Mutating a nanobody against a Ryr domain-containing protein

The target was a ryanodine receptor Ryr domain-containing protein, possibly a single domain of it, with this sequence: MTTKAHTENIARVCHEANRAWCAINGDTSQQPWEEAEGWQRDSAIKGVEFTLANPDAPDSAQHDAWMADKLAQGWTYGPVKDAGAKTHPCLVPFEELPPMQQAKNKLFKAVVLALA

The starting nanobody, numbered sequentially like the target and not by an antibody scheme, was: QVQLVESGGGLVQPGGSLRLSCAASGFPPGFFRNLHLGWFRQAPGQGLEAVAAITATGKRTYYADSVKGRFTISRDNSKNTLYLQMNSLRAEDTAVYYCAALYFYFLDGDKSEEYWGQGTLVTVSS

Predicted complex (target, then binder):
Amino acid sequence: MTTKAHTENIARVCHEANRAWCAINGDTSQQPWEEAEGWQRDSAIKGVEFTLANPDAPDSAQHDAWMADKLAQGWTYGPVKDAGAKTHPCLVPFEELPPMQQAKNKLFKAVVLALA
Amino acid sequence: QVQLVESGGGLVQPGGSLRLSCAASGFPPGFFRNLHLGWFRQAPGQGLEAVAAITATGKRTYYADSVKGRFTISRDNSKNTLYLQMNSLRAEDTAVYYCAALYFYFLDGDKSEEYWGQGTLVTVSS
């Protein structure tokens, strides 16, 4: 039995689904799961773990948690990701994110829970 | 094929006004509303400075302290166009102004695509 292996498999499925979505919209820069950077794989796995631990949380929950952490570190909304200025364009309430970003968050949660 | 084209720059006296436009083309129909948009500027011999930004819905804006109260950013998703209204212009506003568009395919903070215009020159001089 491999709860860690199952979690990683779910994360891989989510990653590949998003990579296909990106490709349909003209972004072929995303690496396959096996070649993705460690931080990217870890982020996906943590997202799966969060979703499995919080199945009844709102669709915005992962975004809300990420935003709260960044705000606590002194980050604010700004035009681009800039670690020196501590600005990030996604530091807004979930409902103010672009429609496609909101859709990807909802889809991620749905896939995780379906495969749980 | 994706293009951002700035216009509206020029020479203006201190205290004057200019309105910059950034027309976007080459995106799939309706895609513009998914873009994070902003204006940047670069004065001679200086680095790139973030001037203003606006969210997809238009409900939140960001302004650099140096331009707050004088500049207003807006977007018209039906025309695929970003605007910057610049009032009470000062000599230190002289720069090449760039339109930028970003979008994130992944969840928060993942990789993004960046698109930049070629710039429009604003000169504030008596």

All structures and outcomes here were computed rather than measured, so each statement about binding is a prediction drawn from a modeled interface.

Round 1 made N34W in CDR1, and predicted affinity fell sharply. The binder's Asn34 had rested against target Met100 and hydrogen bonded to its backbone. The tryptophan variant could not be placed reliably on the target. A short amide suits a close approach to an exposed backbone, and losing that arrangement was a likely cause. The starting sequence remained the best design so far.

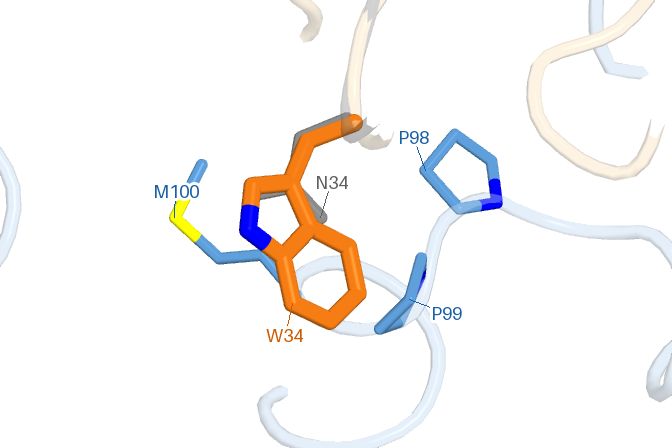
N34W laid onto the earlier design's pose, with the old side chain gray, the new one orange, and target Pro98, Pro99 and Met100 blue. Throughout, dashed lines are the polar contacts of just the one model drawn; the description keeps to bonds found in a majority of the models.

Round 2 combined I54Y in CDR2 with D110T in CDR3 and gave a much poorer predicted binder. Ile54 had only grazed target Tyr77, as had Asp110 with target Lys81, and the variant had no dependable pose. Such light contacts did not explain so large a drop, and neither mutation could be singled out.

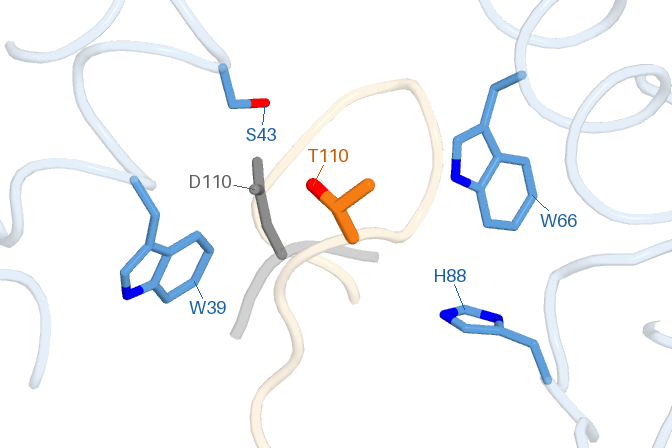
D110T, with target Trp39, Ser43, Trp66 and His88.

In round 3, F31Y in CDR1 was computed to be unfavorable. Phe31 had lain against target Met100, a natural pairing of an aromatic ring with a flexible nonpolar chain. Tyr31 kept that contact and also reached target Asn25, so the contacts did not account for the loss. One possibility was that the added hydroxyl shed water without gaining a hydrogen bond.

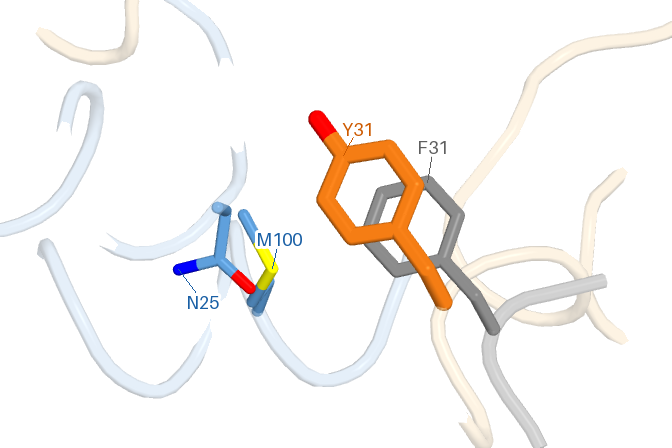
F31Y beside target Asn25 and Met100.

Round 4 paired A53I in CDR2 with F104W in CDR3, and predicted affinity fell. Ala53 had touched target Pro79, while Phe104 had covered His88, Pro89 and Cys90 in a target loop. No trustworthy complex emerged for the variant. Both mutations added bulk where the surfaces already met, so crowding at either site was plausible.

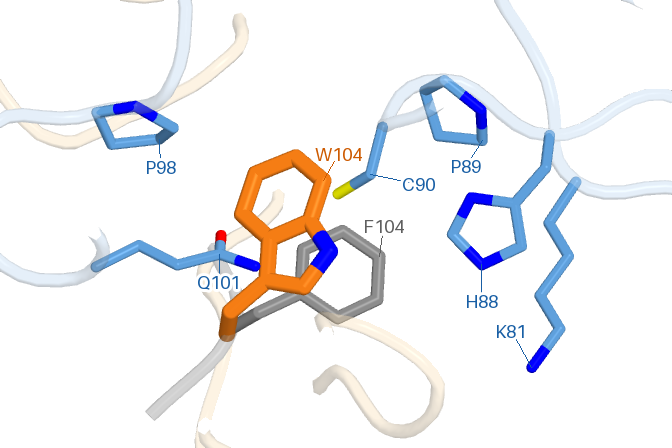
F104W, with target His88, Pro89, Cys90 and nearby residues.

Round 5 tried F104P alone, which was expected to give a far weaker binder. With proline replacing the ring that had lain on target His88, Pro89 and Cys90, the binding geometry became uncertain. Proline offers much less surface and restricts the backbone, so it may have both removed packing and reshaped CDR3.

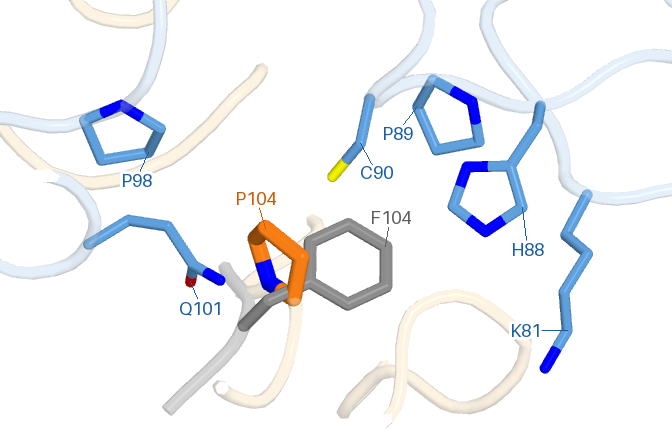
F104P near target His88, Pro89 and Cys90.

Round 6 introduced K111N in CDR3 and produced a poorer predicted binder. Lys111 had made only glancing contact with target Gln30. Asn111 settled against target Trp39, and the binder's Asp108 gained a hydrogen bond to target Ser43. These apparent gains left the decline unexplained, and showed that added contacts need not improve a prediction.

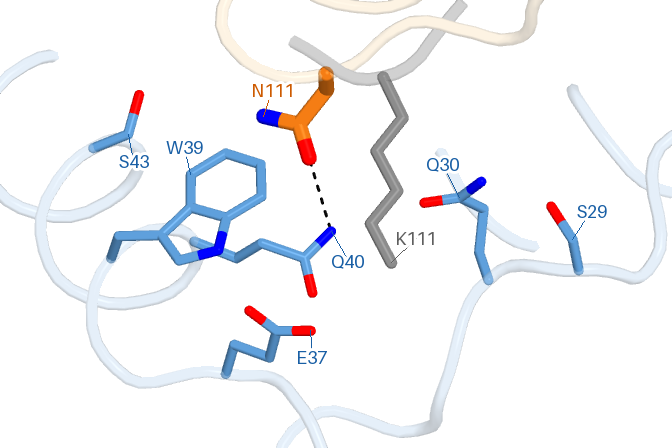
K111N, with target Gln30, Trp39, Ser43 and their neighbors.

With A56G in CDR2, round 7 lowered predicted affinity. The methyl group of Ala56 had sat against target Pro98, and the glycine variant could not be positioned with confidence. Removing a small nonpolar contact, loosening the loop, or both could have been responsible. The starting sequence was still the best design so far.

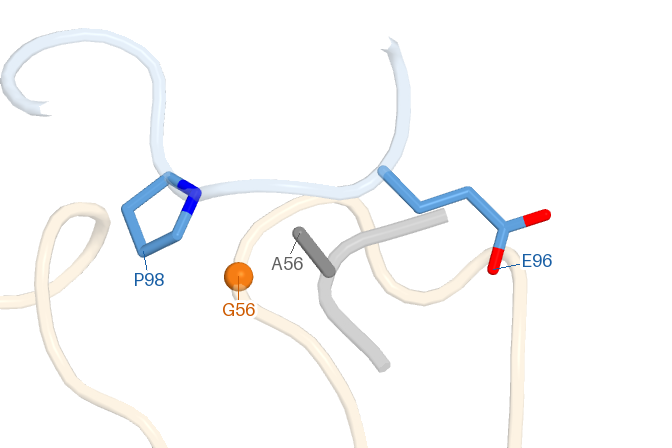
A56G beside target Glu96 and Pro98.

Round 8 joined R33A in CDR1 to Y103R in CDR3, a pair computed to be unfavorable. Arg33 had leaned on target Pro99 and Tyr103 on target Met100, but the variant's pose was too uncertain to show what replaced these contacts. Both partners are nonpolar, so shortening one side chain or putting a charge on the other might have cost packing.

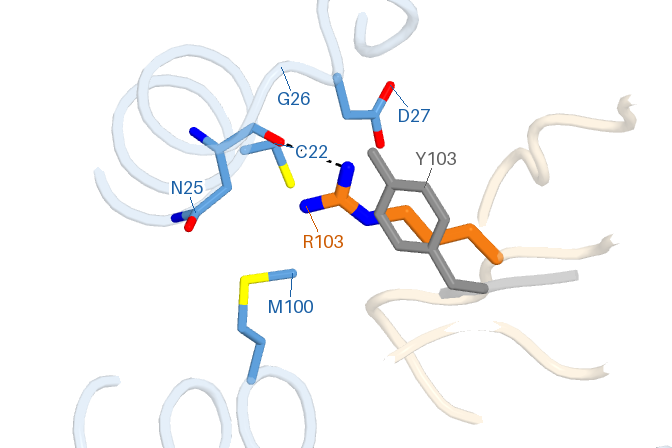
Y103R, with target Cys22, Asn25, Gly26, Asp27 and Met100.

Round 9 made G109Y in CDR3, and predicted affinity rose. Gly109 had scarcely reached target Lys81 and His88. Tyr109 packed against target Trp66, His88 and Cys90, hydrogen bonded to target His63, and made a backbone hydrogen bond to His88. The new side chain appeared to fill a partly aromatic patch that glycine had left vacant. G109Y was carried forward in the best design so far.

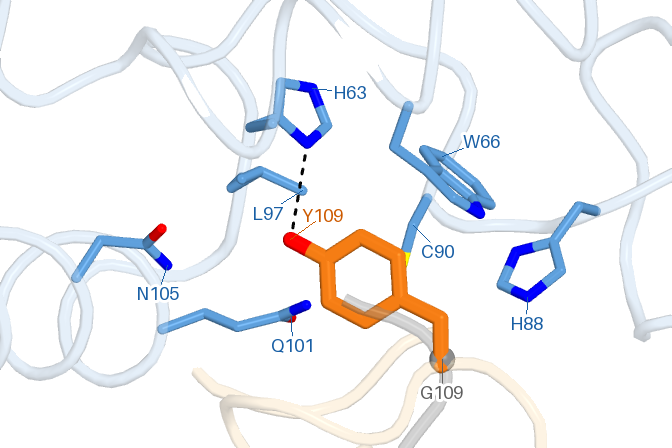
G109Y, with target His63, Trp66, His88, Cys90 and nearby residues.

In round 10, F106L in CDR3 left predicted affinity essentially unchanged. Phe106 had contacted target Asn18, Lys104 and Phe108, and Leu106 retained Asn18 and Phe108. This suggested that a smaller hydrophobic side chain could serve here and that the contact with Lys104 added little. The mutation was not kept.

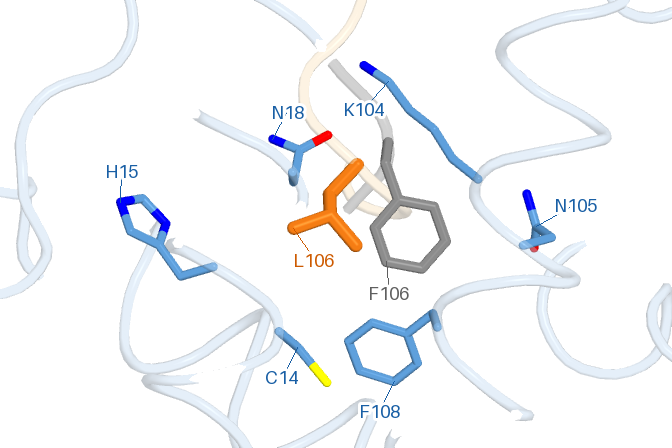
F106L near target Asn18, Lys104 and Phe108.

Round 11 put H36D into CDR1 and yielded a far poorer predicted binder. In the best design so far, His36 lay against target Pro89, Cys90 and Pro98 and hydrogen bonded to target Gln101. The aspartate variant found no convincing pose. A carboxylate is costly to bury among prolines, and it probably could not replace the flat face of the histidine ring.

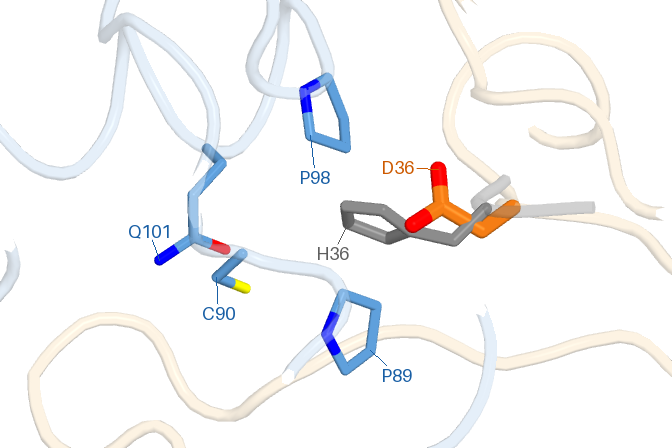
H36D, with target Pro89, Cys90, Pro98 and Gln101.

Round 12 combined H36D with Y103R, and predicted affinity fell far below that of the best design so far. Asp36 only brushed target Pro89 and Pro98. Tyr103 had touched target Asp27 and Met100, whereas Arg103 formed a salt bridge with Asp27 and left Met100. Hydrogen bonds appeared from the binder's Leu107, Asp108 and Asp110 to target Gln62, Ser43 and Lys81, respectively. Meanwhile, binder Ala50 lost target Pro79, and binder Ile54 and Thr55 lost backbone hydrogen bonds to target Tyr77. Since H36D alone had been very damaging, the simplest reading was that the polar gains along CDR3 could not compensate for it.

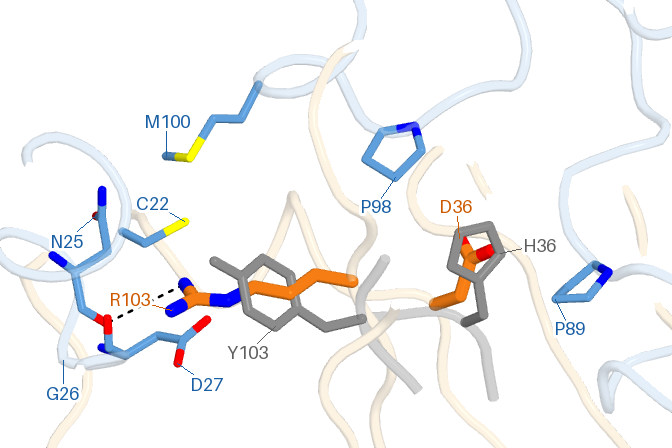
Y103R and H36D, with target Asp27, Pro89, Pro98, Met100 and nearby residues.

Round 13 tested N34V in CDR1 with Y62F in CDR2, and the result was expected to be a much weaker binder. Asn34 had hydrogen bonded to the backbone of target Met100, and Tyr62 had stretched across target Tyr77, Gly78 and Pro79. The new side chains could not be located reliably. Valine has no side-chain group for hydrogen bonding, which fitted the reading of round 1, although the loss of the Tyr62 hydroxyl may also have mattered.

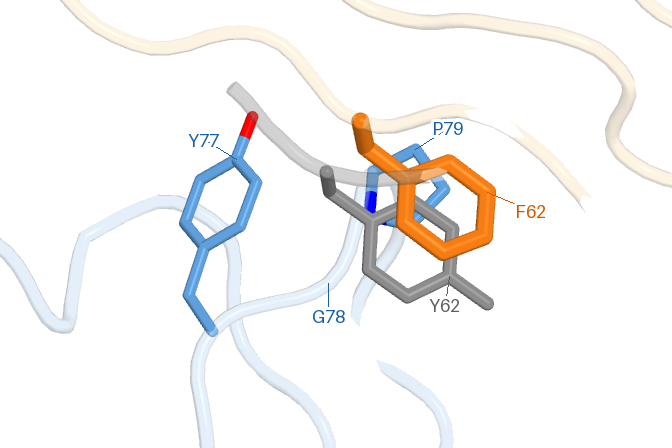
Y62F beside target Tyr77, Gly78 and Pro79.

Round 14 paired R33I in CDR1 with Y109L in CDR3 and gave a better predicted binder. Ile33 touched target Pro99, as arginine had. Leu109 kept the packing against target Trp66 and Cys90 and the backbone hydrogen bond to target His88, but gave up tyrosine's packing against His88 and its bond to target His63. Elsewhere, binder Asp108 gained a hydrogen bond to target Ser43, while binder His36 lost its bond to target Gln101. The binder's Phe31 and Tyr103 also drew away from target Asn25 and Asp27, respectively.

Aliphatic side chains may have suited the nonpolar surfaces at Pro99 and Trp66, but neither mutation was tested alone, so the credit belonged to the pair. Both were carried forward in the best design so far.

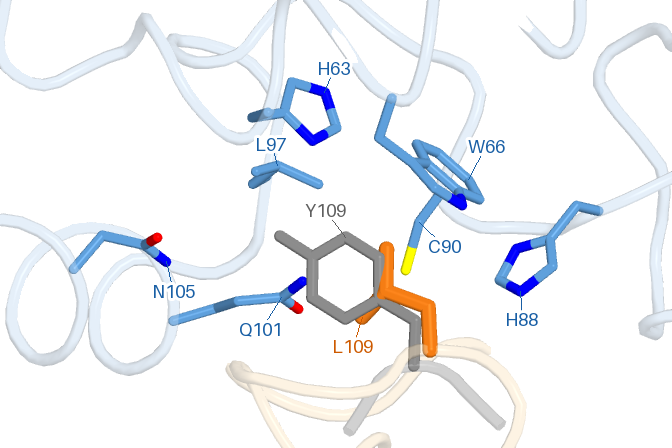
Y109L, with target His63, Trp66, His88, Cys90 and nearby residues.

In round 15, H36Y was computed to be strongly unfavorable. Tyr36 retained histidine's contacts with target Pro89, Cys90 and Pro98 and added a hydrogen bond to target Gln101. In CDR3, Tyr105 gained contact with target Asp27 and Leu109 with target His88. However, the binder's framework residues Phe40 and Ala50 both lost target Pro79, and its Tyr62 lost target Tyr77. The longer ring may have fitted locally while levering the neighboring face of the nanobody off that target loop. The mutation was dropped.

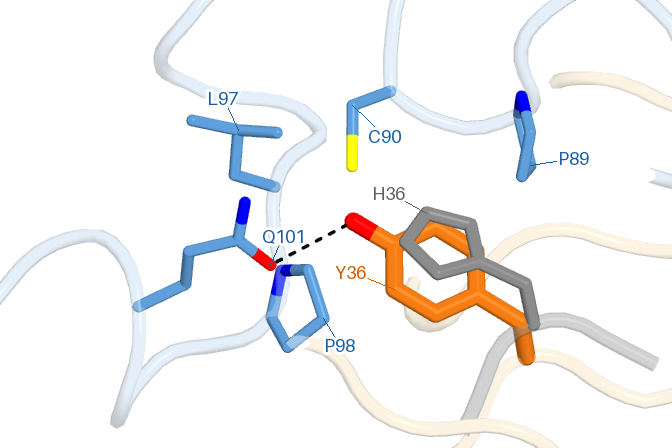
H36Y, with target Pro89, Cys90, Leu97, Pro98 and Gln101.

Round 16 combined H36Y with L102R in CDR3, and predicted affinity fell steeply. Tyr36 made the same contacts as in round 15, while Arg102 hardly reached target Val80, against which leucine had packed. Binder Phe31, Tyr103 and Tyr105 picked up target Asn25, Asp27 and Gln30, respectively. Against that, binder Phe40 lost target Pro79, Tyr105 lost target Trp39, and Asp108 lost its hydrogen bond to target Ser43. Arginine is a poor chemical match for valine, but H36Y alone had already caused a large fall, so the share due to L102R was unknown.

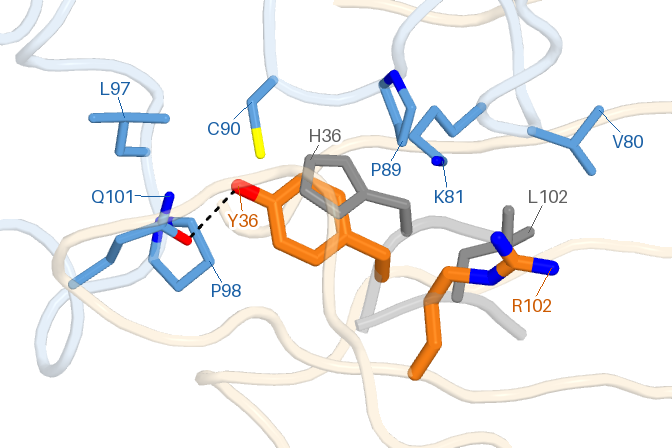
H36Y and L102R, with target Val80, Pro89, Cys90, Pro98, Gln101 and their neighbors.

The best design overall came from round 14 and differed from the start by R33I and G109L. It was a far better predicted binder than the starting nanobody, although its interface was modeled with only moderate confidence. Its sequence was: QVQLVESGGGLVQPGGSLRLSCAASGFPPGFFINLHLGWFRQAPGQGLEAVAAITATGKRTYYADSVKGRFTISRDNSKNTLYLQMNSLRAEDTAVYYCAALYFYFLDLDKSEEYWGQGTLVTVSS

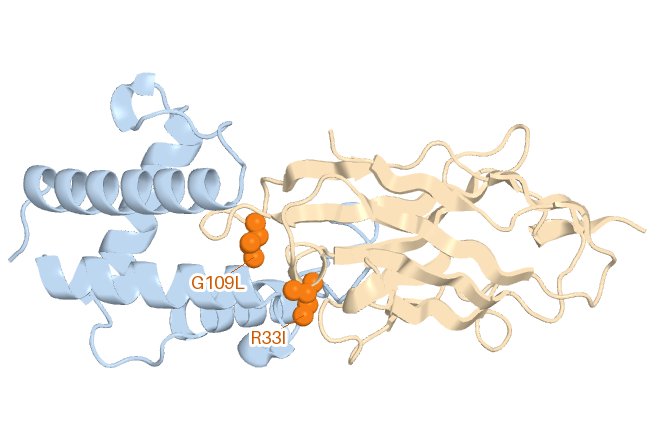
The whole final complex, with the target pale blue, the binder pale orange, and the side chains changed by R33I and G109L as orange spheres.

Taken together, the predictions favored close, largely nonpolar packing over the target's proline-rich loops and adjoining helices. The gains came from giving binder position 109 a substantial side chain against target Trp66 and Cys90, first tyrosine and then leucine, the latter together with isoleucine at position 33 against target Pro99. Binder position 106 accepted either phenylalanine or leucine against target Phe108. Polar contacts complemented this packing in the final model, including salt bridges from binder Arg60 to target Glu96 and from binder Asp110 to target Lys81, though their contributions were never isolated.

At the most sensitive binder positions, the predictions favored what was already there: a small amide at 34 for the backbone of target Met100, a compact histidine ring at 36 against target Pro89 and Pro98, and phenylalanine at 104 over target His88 to Cys90. They also preferred the binder's Phe31, Ala56 and Lys111 to the one alternative tried for each. They argued against tryptophan at 34, aspartate or tyrosine at 36, and proline at 104, and against gaining hydrogen bonds or a salt bridge while losing contact with target Tyr77 and Pro79.